Target, azurin from Verrucomicrobiota: MKKFLLTTAVVALTTGISVADTKADAAKADVKVTITGNDQMKYDKGEIEAKAGQTIAITFKNIGALPKEAMGHNVVILKPGSDIVKFAIGGVANKAGDYLPLDPALAALVVAKTKILGPKEEETIVFKAGAAGDYPFLCTFPGHFGIMKGVLKVK

Starting nanobody, numbered sequentially along the chain: QVQLQESGGGLVQPGSSLRLSCAASGFDFKGFNLHWVRQAPGKGPEWVSIIAGIGNTTNYATSVKGRFSISRDNPSKTLYLQMNSLRPEDSAVYYCARPDPDAEGYDIWDIFGYRGQGTQVTVSS

Co-folded model of the target and the binder:
């Protein structure tokens, strides 16, 4: 008797959003913000304001000169009430995944994120503001969250 | 008061190994990322390696990757740099460094404002 080998096809769900679609979506955003991170381990902004339901475009620029491996930066926006310390600690071993936690409970807190950027790199993310609340944001590069943090205030 | 003190440098031949040490005090050692930065005569400073305070994540400059290994011992508040397969271009003063996020200025020594006196490594044939 021959056993059937069931080959499970893993369907990878990809977002259909291209780089061109992101640029077009950013141009239409209700709120457009540029945030920089630097070699002094600082964001230039600690607060972003939006209204519930608005589309937000964030352009993040690493304006530093140090290598990504020494002073890489991202912006990760979390749901209201998230514990940023627990989130950041949960990701420190995940260099290949931009120091984001792999624990599903922590990963589910992410509203929007950039990659870890090296010097002079930039990335734009576009997302819709959810319900009113204070959405913390941070850099997940190990040890940066103590200084590199802020709040997206949604009214 | 933050204090960092490097040791273990010396004069060696190419292909040799050295282990640098850095004794730290005056801050919560395990809470901070720590770095090695080196400066050769007549050149600007060069970042060499980082070890995270949280977890044990390490990174290296491409010029030393595969040859150098950074480590830390939190109970003894000591940072290490194991340097293998040393080359003449590794000759420099090596500094153990902690970032100073309150520093004014943008050069690497402003960013790594907490450092010791350095230890000289000379690799000559």
């Amino acid at each position: 008797m021959k056993k059937f080998l069931l080959t499970t096809a893993v369907v990878a769900l990809t977002t259909g959003i291209s780089v061109a679609d992101t640029k077009a979506d950013a141009a239409k955003a209700d709120v457009k913000v540029t945030i920089t991170g630097n070699d002094q381990m600082k964001y230039d902004k600690g607060e972003i304001e939006a209204k519930a339901g608005q589309t937000i475009a964030i352009t993040f620029k690493n304006i530093g000169a140090l290598p990504k491996e020494a002073m890489g930066h991202n912006v990760v926006i979390l749901k209201p009430g998230s514990d940023i310390v627990k989130f950041a600690i949960g990701g420190v071993a995940n260099k290949a995944g931009d120091y984001l936690p792999l624990d599903p409970a922590l990963a589910a807190l992410v509203v929007a994120k950039t990659k870890i950027l090296g010097p002079k790199e930039e990335e734009t993310i576009v997302f819709k503001a959810g319900a009113a609340g204070d959405y913390p944001f941070l850099c997940t590069f190990p040890g940066h969250f103590g200084i590199m943090k802020g709040v997206l205030k949604v009214k | 008061q933050v204090q960092l003190q490097e040791s273990g440098g010396g004069l060696v031949q190419p292909g040799s190994s050295l282990r640098l040490s850095c004794a730290a005090s005056g801050f919560d050692f395990k809470g901070f990322n720590l770095h090695w930065v080196r400066q050769a005569p007549g050149k600007g400073p060069e970042w060499v390696s980082i070890i995270a305070g949280i977890g044990n994540t390490t990174n290296y400059a491409t010029s030393v990757k595969g040859r150098f290994s950074i480590s830390r011992d939190n109970p003894s508040k000591t940072l290490y740099l194991q340097m293998n397969s040393l080359r003449p271009e590794d000759s420099a003063v090596y500094y153990c460094a902690r970032p100073d996020p309150d520093a004014e200025g943008y050069d690497i020594w402003d960013i790594f404002g907490y450092r010791g006196q350095g230890t000289q490594v000379t690799v000559s044939s």

All structures and binding outcomes here were computed, and none was measured in an experiment.

## Step 1: Phe112Tyr

The replacement Phe112Tyr, in the binder's CDR3, made predicted binding weaker. Phe112 had rested against Leu66 in a target loop, whereas the variant could not be placed reliably on azurin. Tyrosine adds only a hydroxyl to the ring, so the site may have had little tolerance for extra length or polarity next to leucine. The starting design remained the parent sequence.

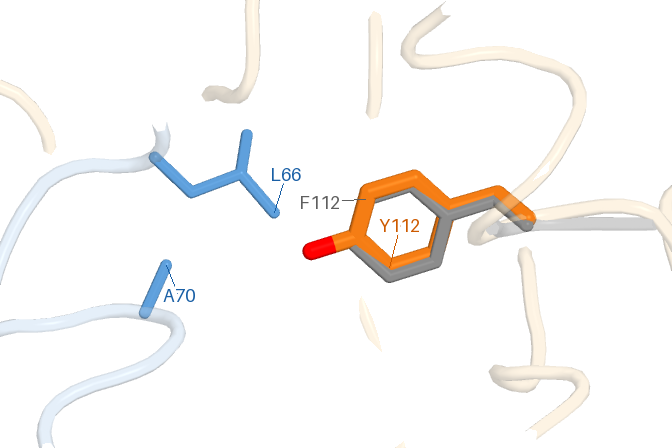
Phe112Tyr is overlaid on the parent's pose near target Leu66 and Ala70, with the old side chain in gray, the new one in orange and target residues in blue. Throughout, dashed lines are the polar contacts of just the one model drawn; the discussion ignores those that don't recur across predictions.

## Step 2: Phe112Arg

With Phe112Arg at the same position, predicted affinity decreased. A flexible, charged side chain took the place of the ring that had met target Leu66, and no dependable model of the complex emerged. Leucine offers nothing to compensate a charge, which plausibly made arginine a poor neighbor. The replacement was dropped.

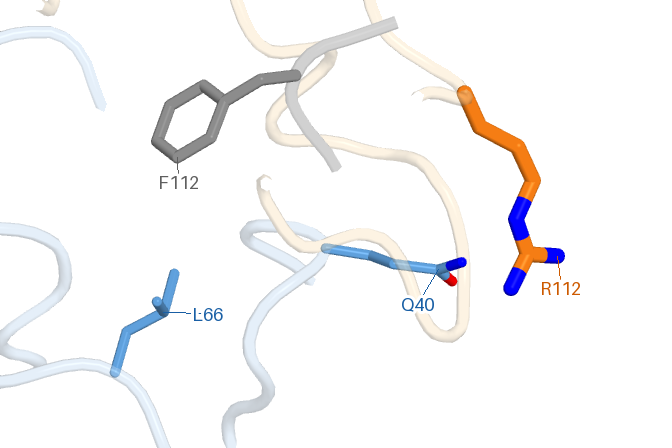
Phe112Arg is superimposed on the parent's pose beside target Gln40 and Leu66.

## Step 3: Gly31Lys/Asn56Gly

Gly31Lys/Asn56Gly, in CDR1 and CDR2 respectively, underperformed the parent sequence in silico. Neither original residue had touched the target consistently, and the variant's binding mode was uncertain, so contacts did not explain the result. Removing one glycine and adding another could have changed the shapes that the loops preferred. Neither replacement was kept.

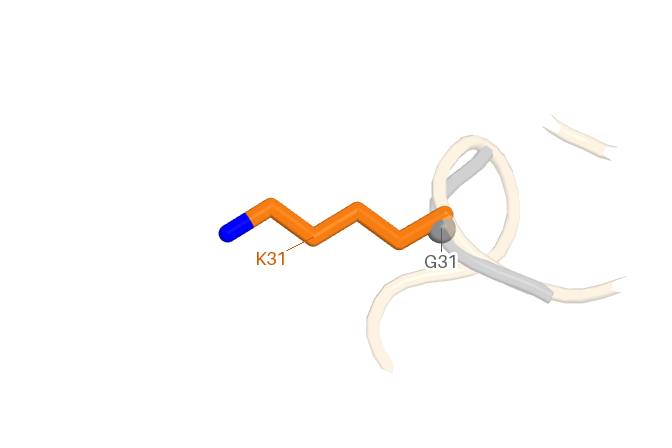
Gly31Lys is shown on the parent's pose, with no target residue near enough to draw.

## Step 4: Ile54Leu

Ile54Leu in CDR2 was predicted to be harmful. Ile54 had lain against the hydrophobic target residues Ile89 and Phe145, while the leucine variant had no well-defined position on the target. The two side chains have the same size but branch at different carbons, suggesting that shape mattered here as well as hydrophobicity. The parent sequence kept isoleucine.

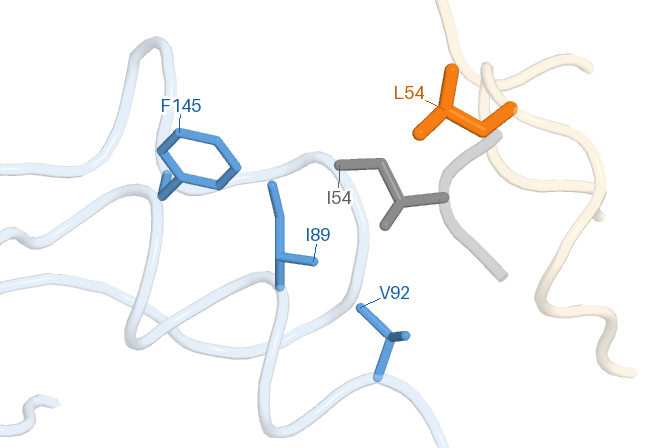
Ile54Leu is shown with target Ile89, Val92 and Phe145.

## Step 5: Tyr106Asp

Computed binding went up with Tyr106Asp in CDR3. The tyrosine had leaned on target Gln40, and the shorter aspartate only grazed that residue. A reduced contact did not by itself account for the gain, though a small, readily hydrated side chain may have suited this polar spot better than a bulky ring. Asp106 became part of the parent sequence.

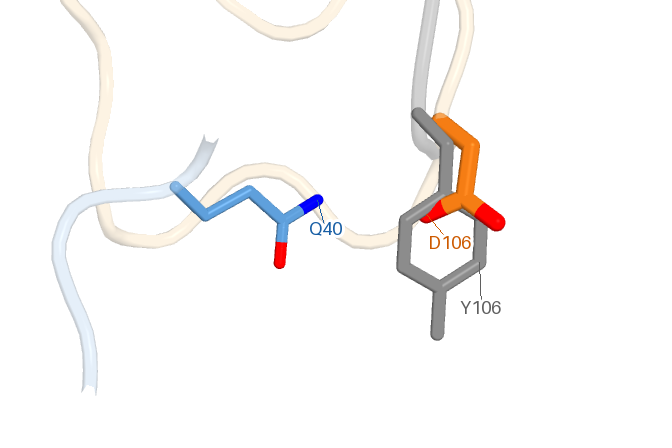
Tyr106Asp is shown next to target Gln40.

## Step 6: Ala52Phe/Pro99Ile

Ala52Phe/Pro99Ile, in CDR2 and CDR3, made predicted binding much stronger. Ala52 had only just reached target Pro142, but Phe52 fitted against target Tyr99, Phe141 and Pro142. The binder's Pro99 had made no lasting contact, whereas Ile99 met target Met71. Elsewhere, binder Ile50 lost its contact with target Phe141, Ile54 lost target Phe145, and Thr57 lost a hydrogen bond to the backbone of target Val92.

The new nonpolar packing apparently outweighed those losses. Phenylalanine pairs well with aromatic and proline rings, and isoleucine is a natural partner for methionine. Because the replacements arrived together, their shares of the gain were unknown. Both were carried forward.

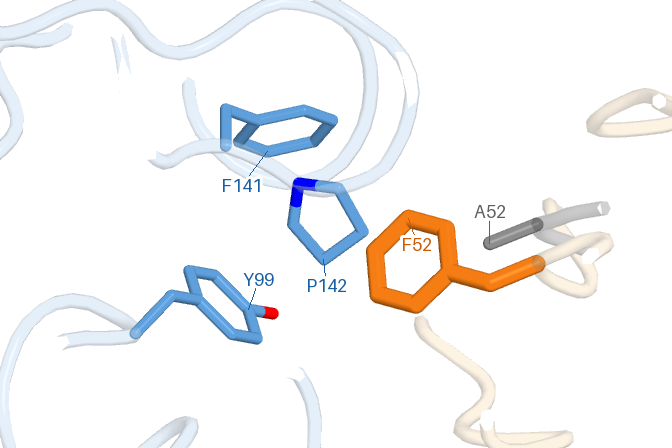
Ala52Phe is shown with target Tyr99, Phe141 and Pro142.

## Step 7: Ile54Phe/Pro101Tyr

Predicted affinity decreased sharply with Ile54Phe/Pro101Tyr. In the parent sequence, Ile54 of CDR2 now sat against target Val92, which Phe54 merely brushed. In CDR3, Tyr101 preserved the proline's contact with target Ile147 and its backbone hydrogen bond to target Lys42, and it also reached target Met41.

An added contact therefore did not guarantee a better prediction. Poorer packing at position 54, or the loss of proline's restraint on CDR3, might have been responsible. The pair was discarded.

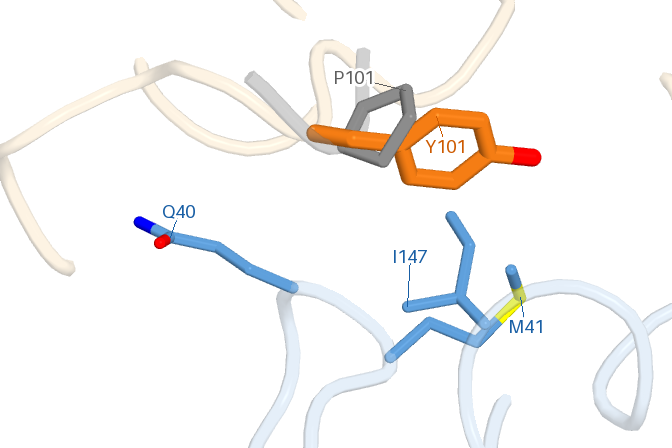
Pro101Tyr is shown among target Gln40, Met41 and Ile147.

## Step 8: Phe52Met/Ile111Arg

After Phe52Met/Ile111Arg, computed binding went down. Met52 in CDR2 still touched target Phe141 and Pro142 but no longer target Tyr99. In CDR3, Ile111 had lain against target Asp39; Arg111 kept that contact, added a salt bridge to it and reached target Leu66. Binder Ile50 gained contacts with target Ala70 and Phe141, and Thr57 recovered its bond to target Val92, while the backbone of Gly105 lost its hydrogen bond to target Gln40.

Charged groups must shed water to pair, so the salt bridge may have returned too little to cover the lost aromatic contact and backbone bond. The parent sequence was unchanged.

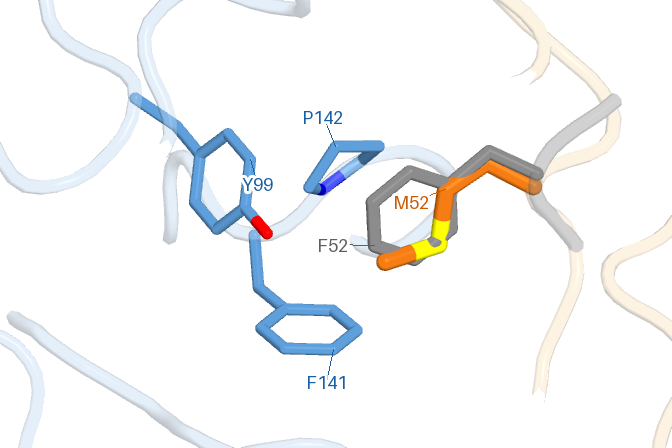
Phe52Met is shown beside target Tyr99, Phe141 and Pro142.

## Step 9: Lys30Glu/Thr57Gly

Lys30Glu/Thr57Gly outperformed the parent sequence in silico. Position 30 in CDR1 had no persistent target contact with either side chain. Thr57 in CDR2 had skimmed target Val92, Ala93 and Lys95, and glycine gave up even those light touches. The only new feature was that binder framework Lys65 came close to target Lys95, a pairing of like charges that would normally be unfavorable.

The contacts thus left the gain unexplained. Glycine may have let CDR2 relax, or the charge reversal may have acted at a distance. Both replacements entered the parent sequence.

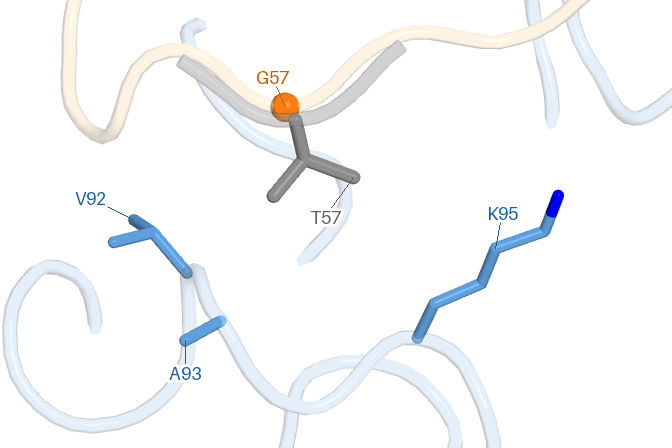
Thr57Gly is shown with target Val92, Ala93 and Lys95.

## Step 10: Phe112Gly

Phe112Gly removed a CDR3 side chain altogether, and predicted binding was weaker. The ring's contact with target Leu66 disappeared, leaving glycine in marginal contact with target Gln40. Binder Ile108 also parted from Leu66, and the backbone hydrogen bonds from Pro101 to target Lys42 and from Gly105 to target Gln40 were lost. New packing of binder His35 on target Ala70, and of Pro101 on Lys42, did not compensate.

These scattered changes suggested that the ring helped hold the rest of CDR3 in place. Phe112 was retained.

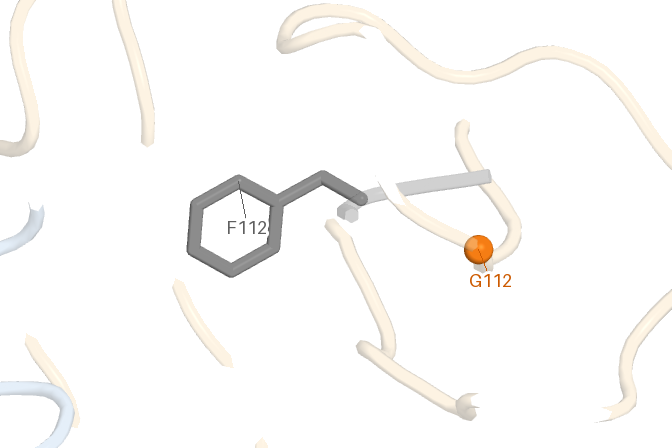
Phe112Gly is shown with the parent binder overlaid on the variant's pose and no target residue close enough to draw.

## Step 11: Asn33Glu/Asn59Asp

Asn33Glu/Asn59Asp was predicted to be very harmful. Asn33 in CDR1 had formed a hydrogen bond to the backbone of target Pro142. Asn59 in CDR2 had rested on target Glu69 and bonded both to its backbone and to target Lys95. The variant gave no trustworthy bound structure.

An asparagine amide can donate a hydrogen bond to a backbone carbonyl, which a carboxylate cannot do. Asp59 would also have put negative charge near Glu69. Either replacement could have caused the decline, and neither was adopted.

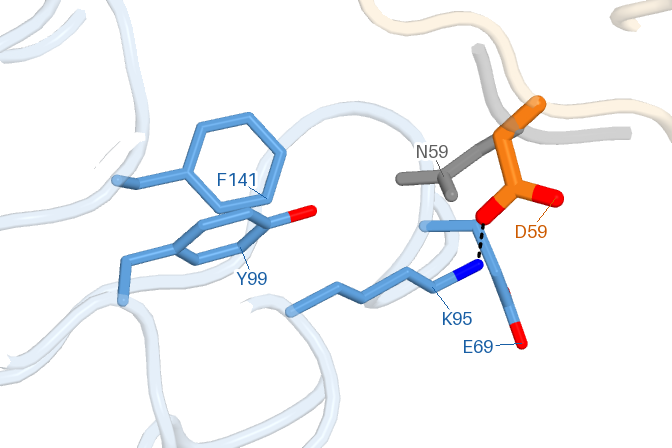
Asn59Asp is shown with target Glu69, Lys95, Tyr99 and Phe141.

## Step 12: Phe52Ala/Ile99Pro

Phe52Ala/Ile99Pro restored two starting residues, and computed binding went down steeply. Phe52 had covered target Tyr99, Phe141 and Pro142, and binder Ile99 had touched target Met71. Without them, the nanobody's placement became uncertain.

This agreed with step 6 and indicated that the pair still mattered in the newer background, although it again did not separate the two. The parent sequence kept Phe52 and Ile99.

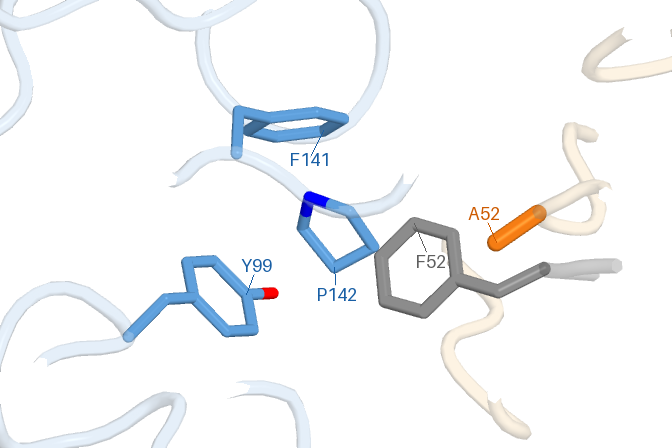
Phe52Ala is shown against target Tyr99, Phe141 and Pro142.

## Step 13: Asn59Tyr/Phe112Glu

With Asn59Tyr/Phe112Glu, in CDR2 and CDR3, predicted affinity decreased greatly. Asn59 had linked target Glu69 and Lys95, and Phe112 had met target Leu66. The variant's complex was too uncertain for new contacts to be assigned.

Tyrosine was probably too large to reproduce the asparagine's hydrogen bonds, and glutamate would have presented a charge to leucine. The two effects could not be told apart, and the variant was set aside.

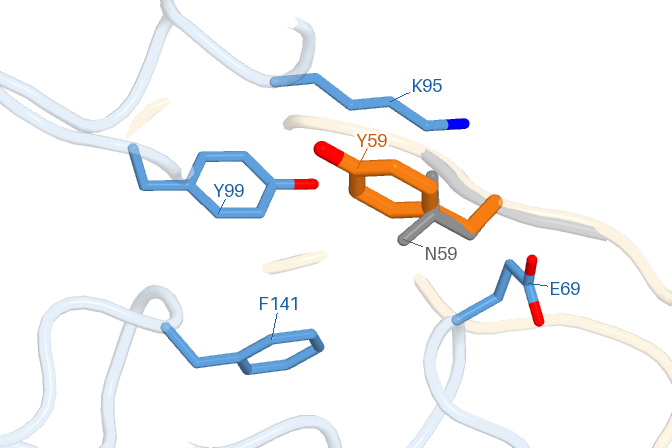
Asn59Tyr is overlaid on the parent's pose near target Glu69, Lys95, Tyr99 and Phe141.

## Step 14: Phe112Val

Phe112Val in CDR3 underperformed the parent sequence in silico by a wide margin. Valine lost the contact with target Leu66 and found no other stable partner. Binder Gly105 lost its backbone bond to target Gln40, although Ile50 gained a contact with target Ala70 and Ile99 gained one with target Met41.

Hydrophobicity alone was evidently not enough. Taken with the tyrosine, arginine and glycine variants, this pointed to a need for phenylalanine's particular reach and wholly nonpolar ring. Valine was not carried forward.

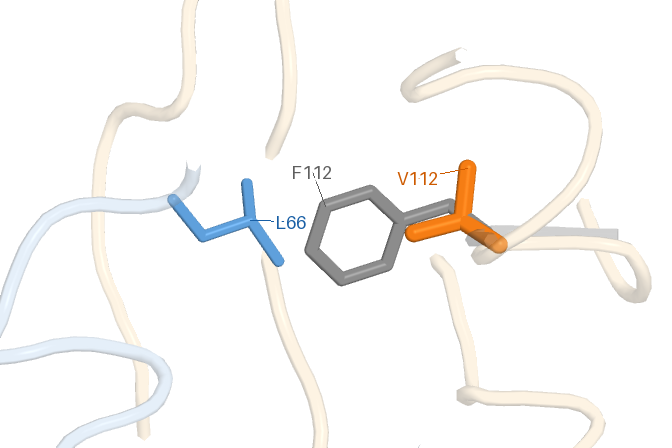
Phe112Val is shown beside target Leu66.

## Step 15: Phe52Val/Asn59Tyr

Phe52Val/Asn59Tyr, both in CDR2, left predicted binding much weaker. The parent had used Phe52 to engage target Tyr99, Phe141 and Pro142, and Asn59 to bond with target Glu69 and Lys95. No convincing arrangement was found for the variant.

Valine was likely too short to span the three rings, while tyrosine may have crowded the polar site. Neither replacement had been tried alone, so the cause remained open. The parent sequence stood.

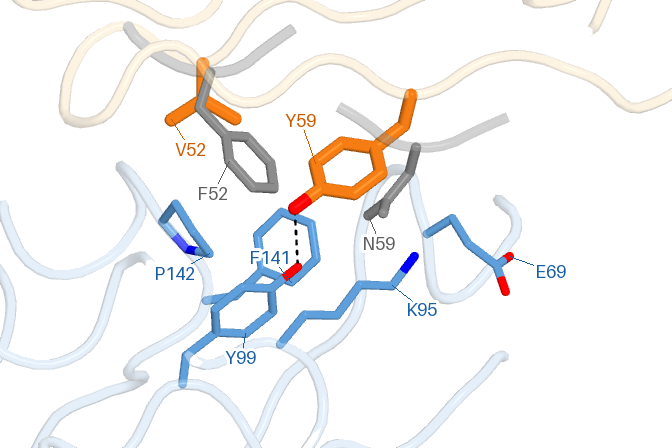
Phe52Val and Asn59Tyr are shown with target Glu69, Lys95, Tyr99, Phe141 and Pro142.

## The resulting design

The best design overall came from step 9: QVQLQESGGGLVQPGSSLRLSCAASGFDFEGFNLHWVRQAPGKGPEWVSIIFGIGNGTNYATSVKGRFSISRDNPSKTLYLQMNSLRPEDSAVYYCARIDPDAEGDDIWDIFGYRGQGTQVTVSS

It carried Lys30Glu/Ala52Phe/Thr57Gly/Pro99Ile/Tyr106Asp. Its predicted binding was much stronger than that of the starting nanobody, and its interface was modelled with confidence.

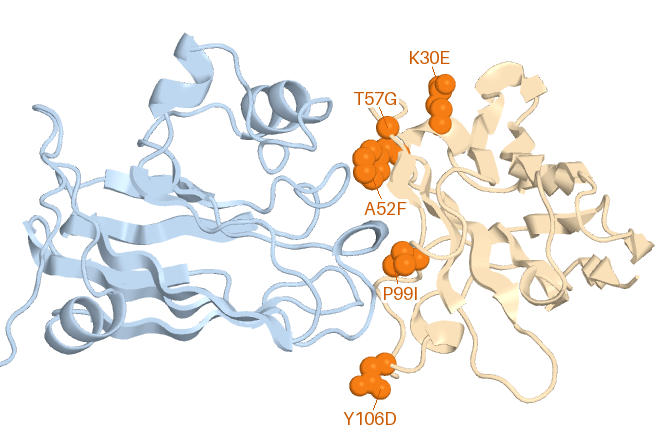
The whole final complex is shown with the target in pale blue, the binder in pale orange and the side chains that differ from the start as orange spheres.

## What the predictions favored

The predictions favored well-fitted nonpolar side chains on azurin's loops. Binder Phe52 against target Tyr99, Phe141 and Pro142, together with Ile99 against target Met71, gave the largest gain. Phe112 on target Leu66 was preferred to every alternative tried, and isoleucine was preferred to leucine at position 54. Further packing in the final model came from binder Trp47 on target Glu69 and Ala70, Ile50 on Phe141, Ile54 on Val92, Pro101 on Ile147, Ile108 on Leu66, and Ile111 on Asp39 and Gln40.

Around that core, the favored design kept neutral amides at binder positions 33 and 59, both bonded to the target's backbone. It also had backbone hydrogen bonds from Pro101 and Gly105 to target Lys42 and Gln40, and a salt bridge from Asp102 to Lys42. At the margins, the predictions preferred Asp106 and the combination of Glu30 with Gly57, despite little direct contact.

The models argued against shrinking Phe112 or giving it polarity or charge. On the evidence of paired replacements only, they also argued against giving up the ring at position 52, exchanging the interface asparagines for acidic residues or Asn59 for tyrosine, and putting aromatic bulk at positions 54 and 101.